The target is a type I restriction modification DNA specificity domain-containing protein from Bacillota.

Target sequence: MGDIANKFFGGGTPKTSVKKYWDGNLPWIQSSDLVVGKLFDIKPKKYISENGLNNSASKQVPANSIAIVTRVGVGKVGYFPYSYATSQDFISFSNLNIDTLFGTFLCYKTLNGNLNLQGSSIKGITGVTARNFIIKIPQQKYEQFNIGQFMYHADKLITLHQYKSQ

Starting minibinder sequence: MKKLIKFLKKAKAIFFELLEEYEEMTLEEFADKVFEAGEGVDDDGDEFEDLLATLIERHGGDDEDDDEFARRMRARIEAWRRRRR

Folding the sequences together gives this model.
């Protein structure tokens, strides 16, 4: 799974009692911002400053990255079309080698498929374990793109019709 | 609309099946299975047709002269349209 990306980022949590760490413009993503199976349109609750980044293990992750929860809600995946930072409970896959939408669905299924094989009580994995999961991908970019676009639109339609039925 | 939602869930399951069971994942294999799963859909749906079209739309990369796959899939879309007229 790690072979789809050229860069990887961990995260960290600045002290929450220090207001100047949280008055910035960079989204800071925590596990509670994500829901299992919701891969897109994630709404951050907190924003980290440069001061927060400089005084914690939190790192700025470039746009168009995939964030994977490795503990405290393992199995959550999010795609971010913007730059962000995360808590320590994530590994981010950046500078992707494959189509980004395809890669997002791939990571979600690969992670959750392997978690099911490890049993029902798993509470965390390492970033190294996540990177070493075996994957299969189409050889051509247009194949990845067409599948990814289909999956993205299918996912949006399911969400839209569930919302309307409420 | 219930048939469309059932189809969409089957299509997502096909993606996951191909990741686990097949030595190679290809657009042609994915599309063939998705179109087969959609044969029973009779919902009133530009949405259904538009979604199927995303699988065969090509962007910037491939030799369009080798269009047997696209021709086959387009024929399936046309057959579906005729059933609804």

Every structure and binding outcome described here was predicted by computer, and none was measured.

The first design combined M25W and V34D. The binder's Met25, in a loop, lay against target Phe102 and Pro138, and its Val34, in helix 2, against target Phe150. Predicted binding was greatly reduced from the starting design, which remained the reference. No reliable pose emerged. A charge beside Phe150 or a bulky indole could each have been responsible.

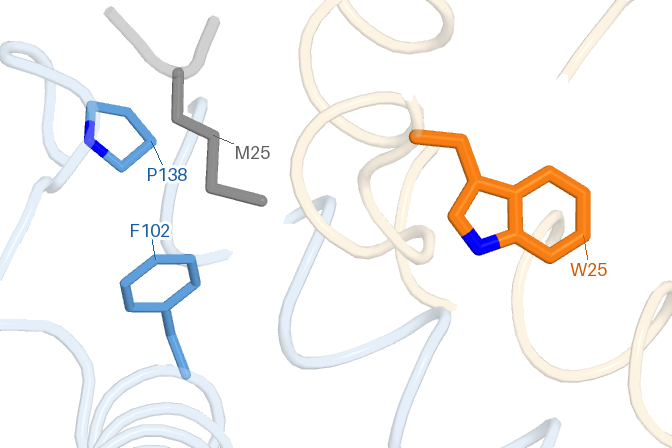
M25W overlaid on the reference pose, with the old side chain gray, the new one orange, and target Phe102 and Pro138 blue. Throughout, dashed lines are the polar contacts of just the one model drawn; the discussion ignores those that don't recur across predictions.

E23W and D62R changed two binder loop residues: Glu23 grazed target Lys136, while Asp62 had no lasting contact. Modelling suggested much poorer binding. The binder could not be placed with confidence, which those sparse contacts did not explain.

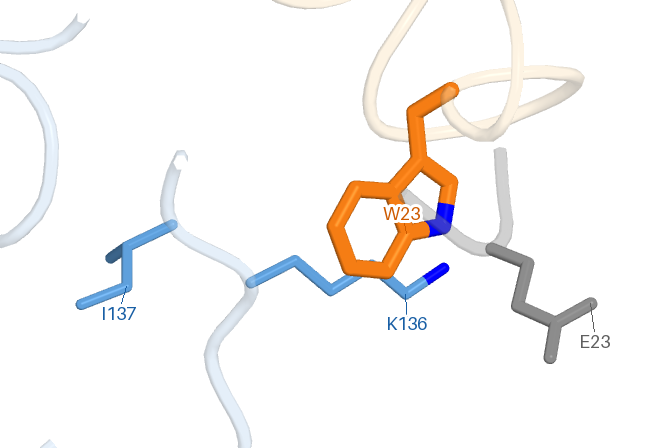
E23W overlaid on the reference pose, near target Lys136 and Ile137.

Next came E20P and L55M. Binder Glu20, in helix 1, formed a salt bridge with target Lys109, while binder Leu55, in helix 3, touched target Phe150 and made a backbone hydrogen bond to target Asn146. The pair was predicted to bind far more loosely than the reference. Its pose was uncertain. Proline would remove the salt bridge and probably disturb the helix, though the methionine may have contributed.

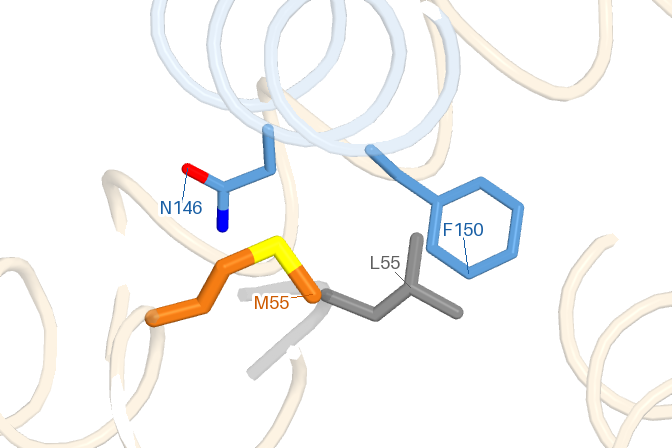
L55M overlaid on the reference pose, beside target Asn146 and Phe150.

F16I and T54K replaced a helix 1 ring resting on target Lys109 and a helix 3 threonine brushing target Asn146, Phe150 and His153. Together they made a much looser binder in the prediction. No convincing complex formed, perhaps through loss of the ring or the arrival of a charge near Phe150.

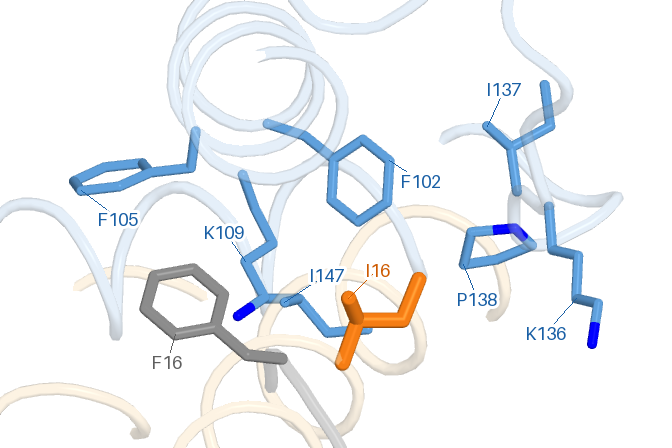
F16I overlaid on the reference pose, with target residues including Phe102, Phe105 and Lys109.

F30L and L51A altered binder Phe30, which met target Ile147 and Phe150, and binder Leu51, which met target Phe150, His153 and Ala154. The mutant's computed binding was sharply diminished. It had no dependable pose, and shrinking both side chains plausibly left Phe150 poorly covered.

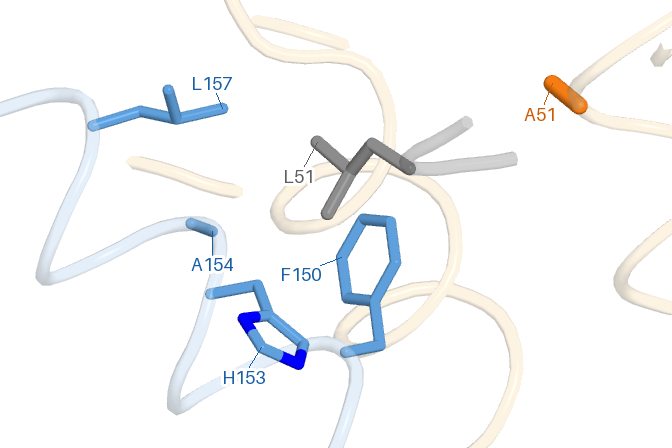
L51A overlaid on the reference pose, facing target Phe150, His153, Ala154 and Leu157.

M1L and I56Y changed the binder's first residue, which leaned on target His161, and a helix 3 residue that skimmed target Asn146. Placed in the reference, they shifted predicted binding very unfavorably. The pose was unresolved, and these peripheral contacts offered no clear reason.

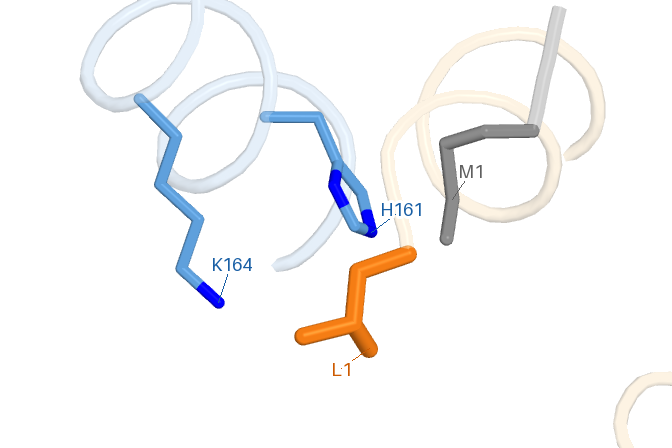
M1L overlaid on the reference pose, near target His161 and Lys164.

T54I and G61E took binder Thr54, in light contact with target Asn146, Phe150 and His153, together with a loop glycine that had no steady partner. Predicted binding improved, and this design became the reference. Binder Ile54 packed against target Gln149 and Phe150, while binder Glu61 just reached target Tyr142. Helix 1 gained contacts with target Ile158 and Met151, although binder Glu47 let go of target Leu157 and His161. Better nonpolar cover for Phe150 seemed the likeliest reason, but neither mutation was tried alone.

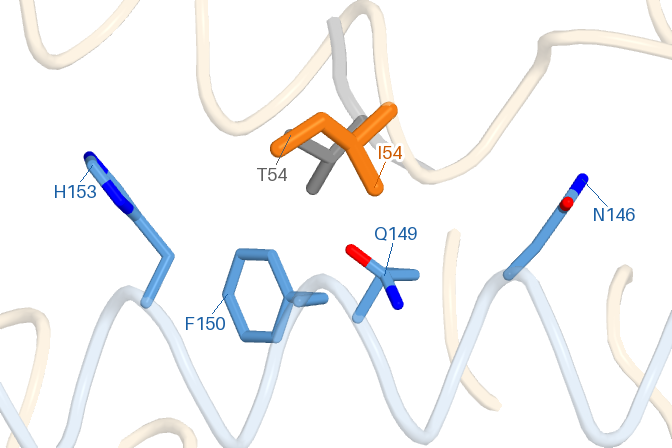
T54I among target Asn146, Gln149, Phe150 and His153.

K12M and H59Q followed. Binder Lys12, in helix 1, lay on target Met151 and Ile158 and paired with target Asp155; the binder's loop residue His59 touched target Phe145. The calculation suggested better binding, and both mutations were carried forward. Met12 rested against target Met151 and Asp155, Gln59 kept the Phe145 contact, and binder Met25 gained a backbone hydrogen bond with target Lys136. The salt bridge was apparently dispensable, and methionine may have suited this largely nonpolar patch.

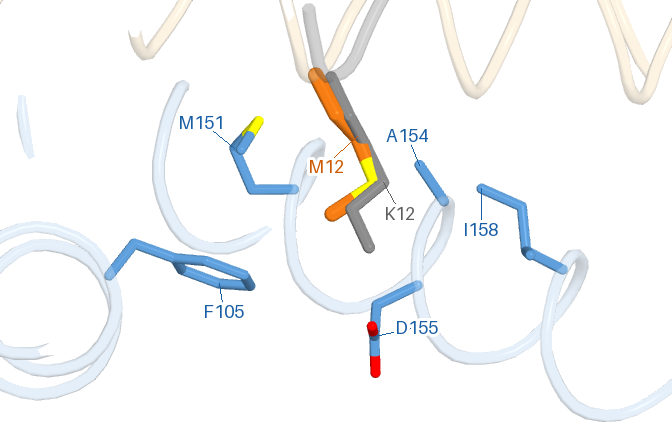
K12M with target Phe105, Met151, Ala154, Asp155 and Ile158.

E20D shortened the helix 1 glutamate that both lay against target Lys109 and formed a salt bridge with it. The design was predicted to bind more tightly than the reference, and replaced it. Asp20 kept the salt bridge without the packing, while binder Met12 reached target Ala154 and binder Leu19 reached target Phe133. The shorter acid may have let the helix settle closer, even though binder Glu24 now approached the like charge of target Glu143.

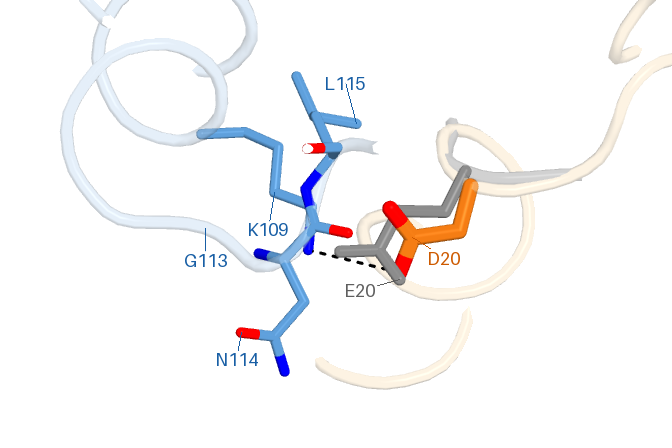
E20D near target Lys109, Gly113, Asn114 and Leu115.

A11G and F16Y both fell in binder helix 1, where Ala11 touched target Phe150 and Phe16 now met target Tyr108, Lys109 and Met151. In the model they made a far looser binder. No trustworthy pose was found. Glycine removes a packing methyl and tends to weaken helices, but this pair could not separate its effect from the tyrosine's.

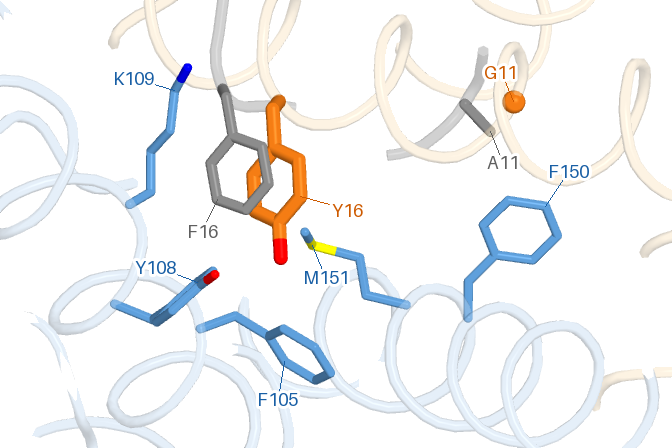
F16Y and A11G with target Phe105, Tyr108, Lys109, Phe150 and Met151.

F16Y alone added a hydroxyl to that same ring beside target Tyr108, Lys109 and Met151. This mutant's predicted binding was diminished. Tyr16 kept those partners and added target Phe105, but binder Leu19 lost target Phe133 and binder Glu21 lost its backbone hydrogen bond to target Lys136. Accommodating the hydroxyl probably disturbed its neighbors. The milder loss also implied that A11G had added to the previous one.

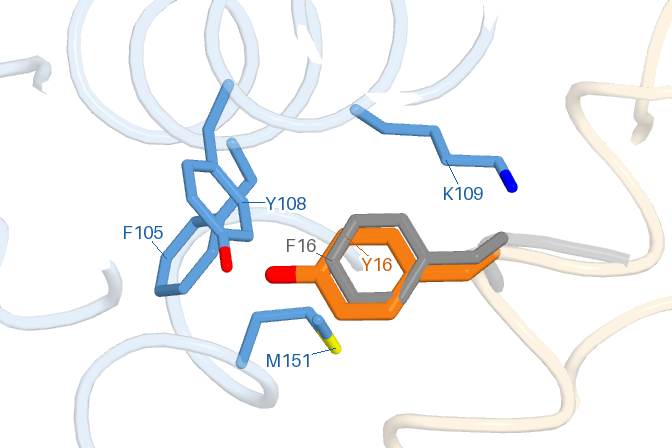
F16Y against target Phe105, Tyr108, Lys109 and Met151.

D42S changed a binder loop residue with no persistent target contact. It shifted computed binding strongly for the worse. Ser42 had no steady partner either, yet binder Leu19 and Met25 lost target Phe133 and Phe102 respectively, while hydrogen bonds formed to target Lys136 and Gln139. Local contacts did not explain this; the aspartate may have supported the binder's own fold.

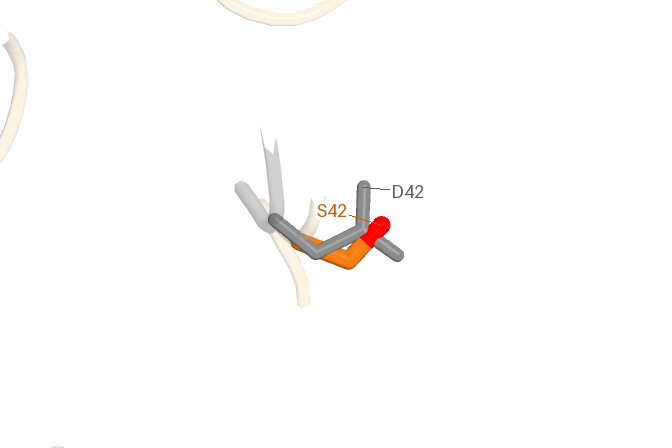
D42S, with no target residue close enough to draw.

In E24G with E29K, the binder's loop residue Glu24 had touched target Gln139 and hydrogen-bonded to its backbone, close to target Glu143; binder Glu29, in helix 2, had no regular partner. Predicted binding was about unchanged, and the reference stood. Gly24 only grazed target Lys136, and Lys29 stayed free. Relief of charge repulsion and new packing on target Ile137 and Ile147 may have offset the lost contacts.

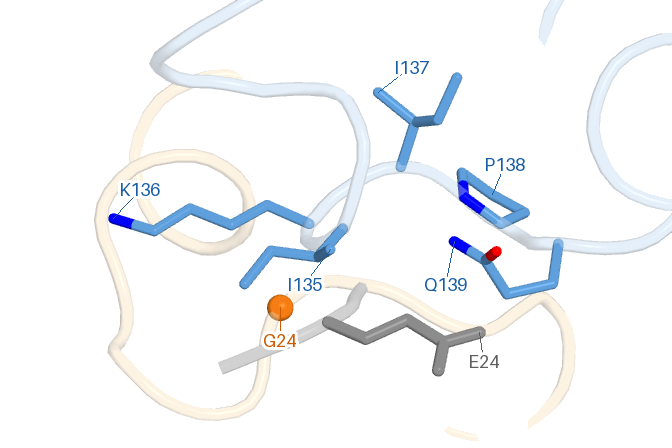
E24G beside the target stretch from Ile135 to Gln139.

M25I and D62E involved binder Met25, which lay on target Phe102 and Pro138 and shared a backbone hydrogen bond with target Lys136, and the binder's unengaged Asp62. Modelling pointed to poorer binding. Ile25 retained only Pro138, Glu62 found no partner, and binder Phe15 and Leu19 each lost some packing. The branched isoleucine probably lacked methionine's reach, though it was not tested separately.

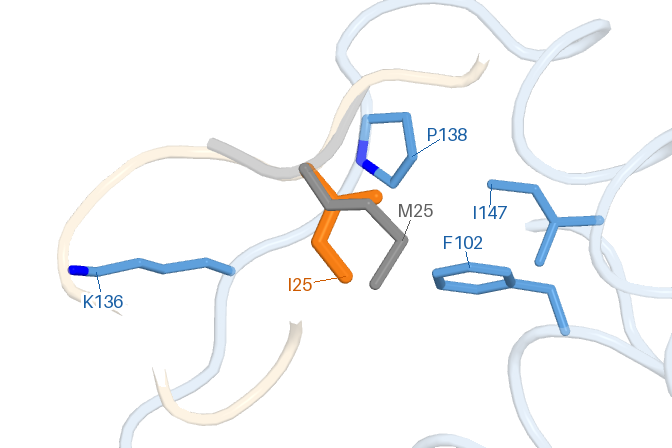
M25I with target Phe102, Lys136, Pro138 and Ile147.

A11S put a hydroxyl on the helix 1 alanine facing target Phe150. In the prediction it was essentially indistinguishable from the reference, and it was not kept. Ser11 still sat against the ring, suggesting that a small side chain sufficed here even when polar.

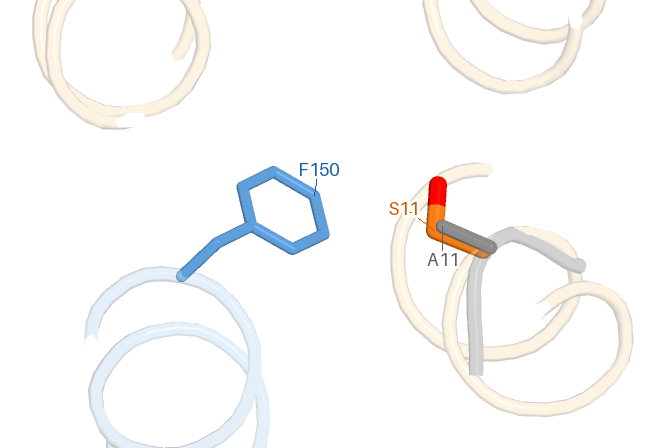
A11S against target Phe150.

A11G and I56V trimmed that same alanine and the helix 3 isoleucine that brushed target Asn146. The result was expected to be a much looser binder than the reference. Gly11 left Phe150 and merely skimmed target Met151, while Val56 kept its light contact. The pose shifted, and binder Met25 lost its backbone bond to target Lys136. Glycine was the likelier cause, since both designs containing it fared badly, but the valine could not be excluded.

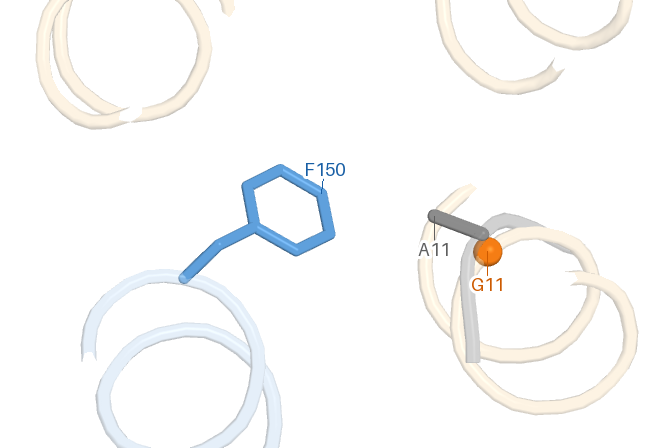
A11G near target Phe150.

F16Y and E24G combined changes to the binder ring on target Tyr108, Lys109 and Met151 and the binder glutamate on target Gln139. Modelled binding of the mutant was diminished. Tyr16 lost Met151, Gly24 scarcely reached target Lys136, and binder Met25 lost both target Phe102 and its backbone bond. This matched F16Y alone and suggested that the glycine did not compensate.

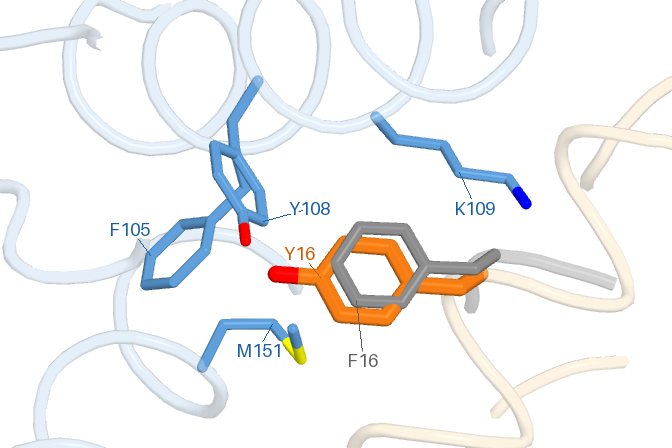
F16Y among target Phe105, Tyr108, Lys109 and Met151.

F15L and L55D replaced binder Phe15, nestled from helix 1 among target Phe102, Phe105, Ile147 and Met151, and binder Leu55, beside target Asn146 and Phe150. They moved predicted binding far in the unfavorable direction. No pose could be assigned with confidence. An underfilled pocket and a carboxylate against Phe150 were both plausible causes.

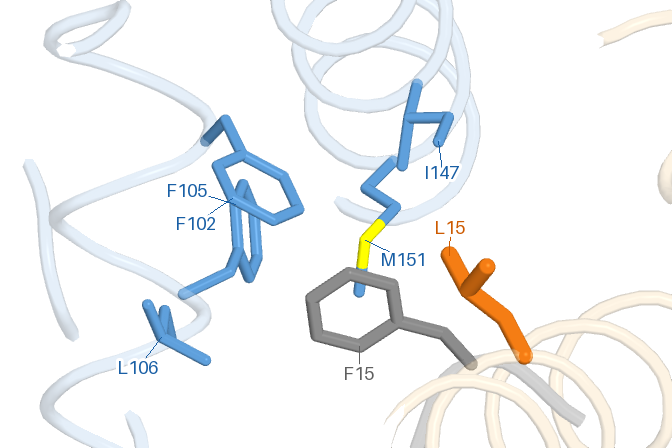
F15L with target Phe102, Phe105, Leu106, Ile147 and Met151.

The best design overall carried K12M, E20D, T54I, H59Q and G61E. It was predicted to bind far better than the start, with a confidently modelled interface.

Final sequence: MKKLIKFLKKAMAIFFELLDEYEEMTLEEFADKVFEAGEGVDDDGDEFEDLLAILIERQGEDDEDDDEFARRMRARIEAWRRRRR

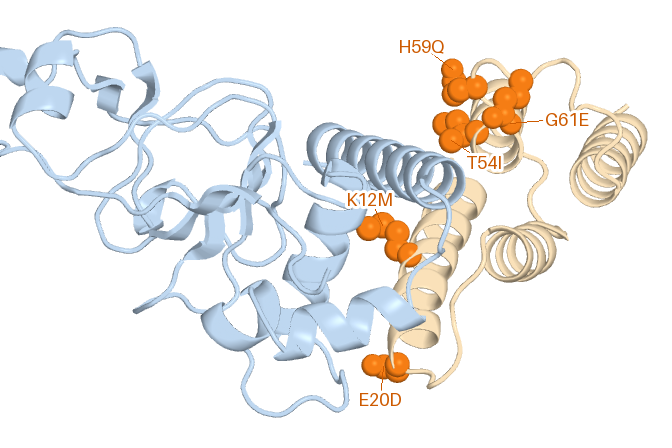
The final complex, with the target pale blue, the binder pale orange, and side chains that differ from the start as orange spheres.

For this target, the predictions favored broad nonpolar cover of the helix bearing Ile147, Phe150 and Met151. Target Phe150 was surrounded by binder Phe7, Ala11, Phe30, Val34, Leu51, Ile54 and Leu55, with alanine or serine acceptable at position 11. Binder Phe15 filled the neighboring aromatic pocket, Leu27 lay along target Tyr142 and Ile147, and Ile5 and Leu8 covered target Ile158. At binder position 16, phenylalanine was preferred to tyrosine. Methionine appeared to suit positions 12 and 25, although that evidence came from paired mutations.

At the rim, the predictions favored a short acid at binder position 20 for target Lys109, and the best design kept backbone hydrogen bonds to target Lys136 and Asn146. They disfavored designs that put charges near Phe150, shrank the large hydrophobic side chains, or introduced glycine or proline into helix 1. They also favored keeping binder Asp42, even though it made no steady contact with the target.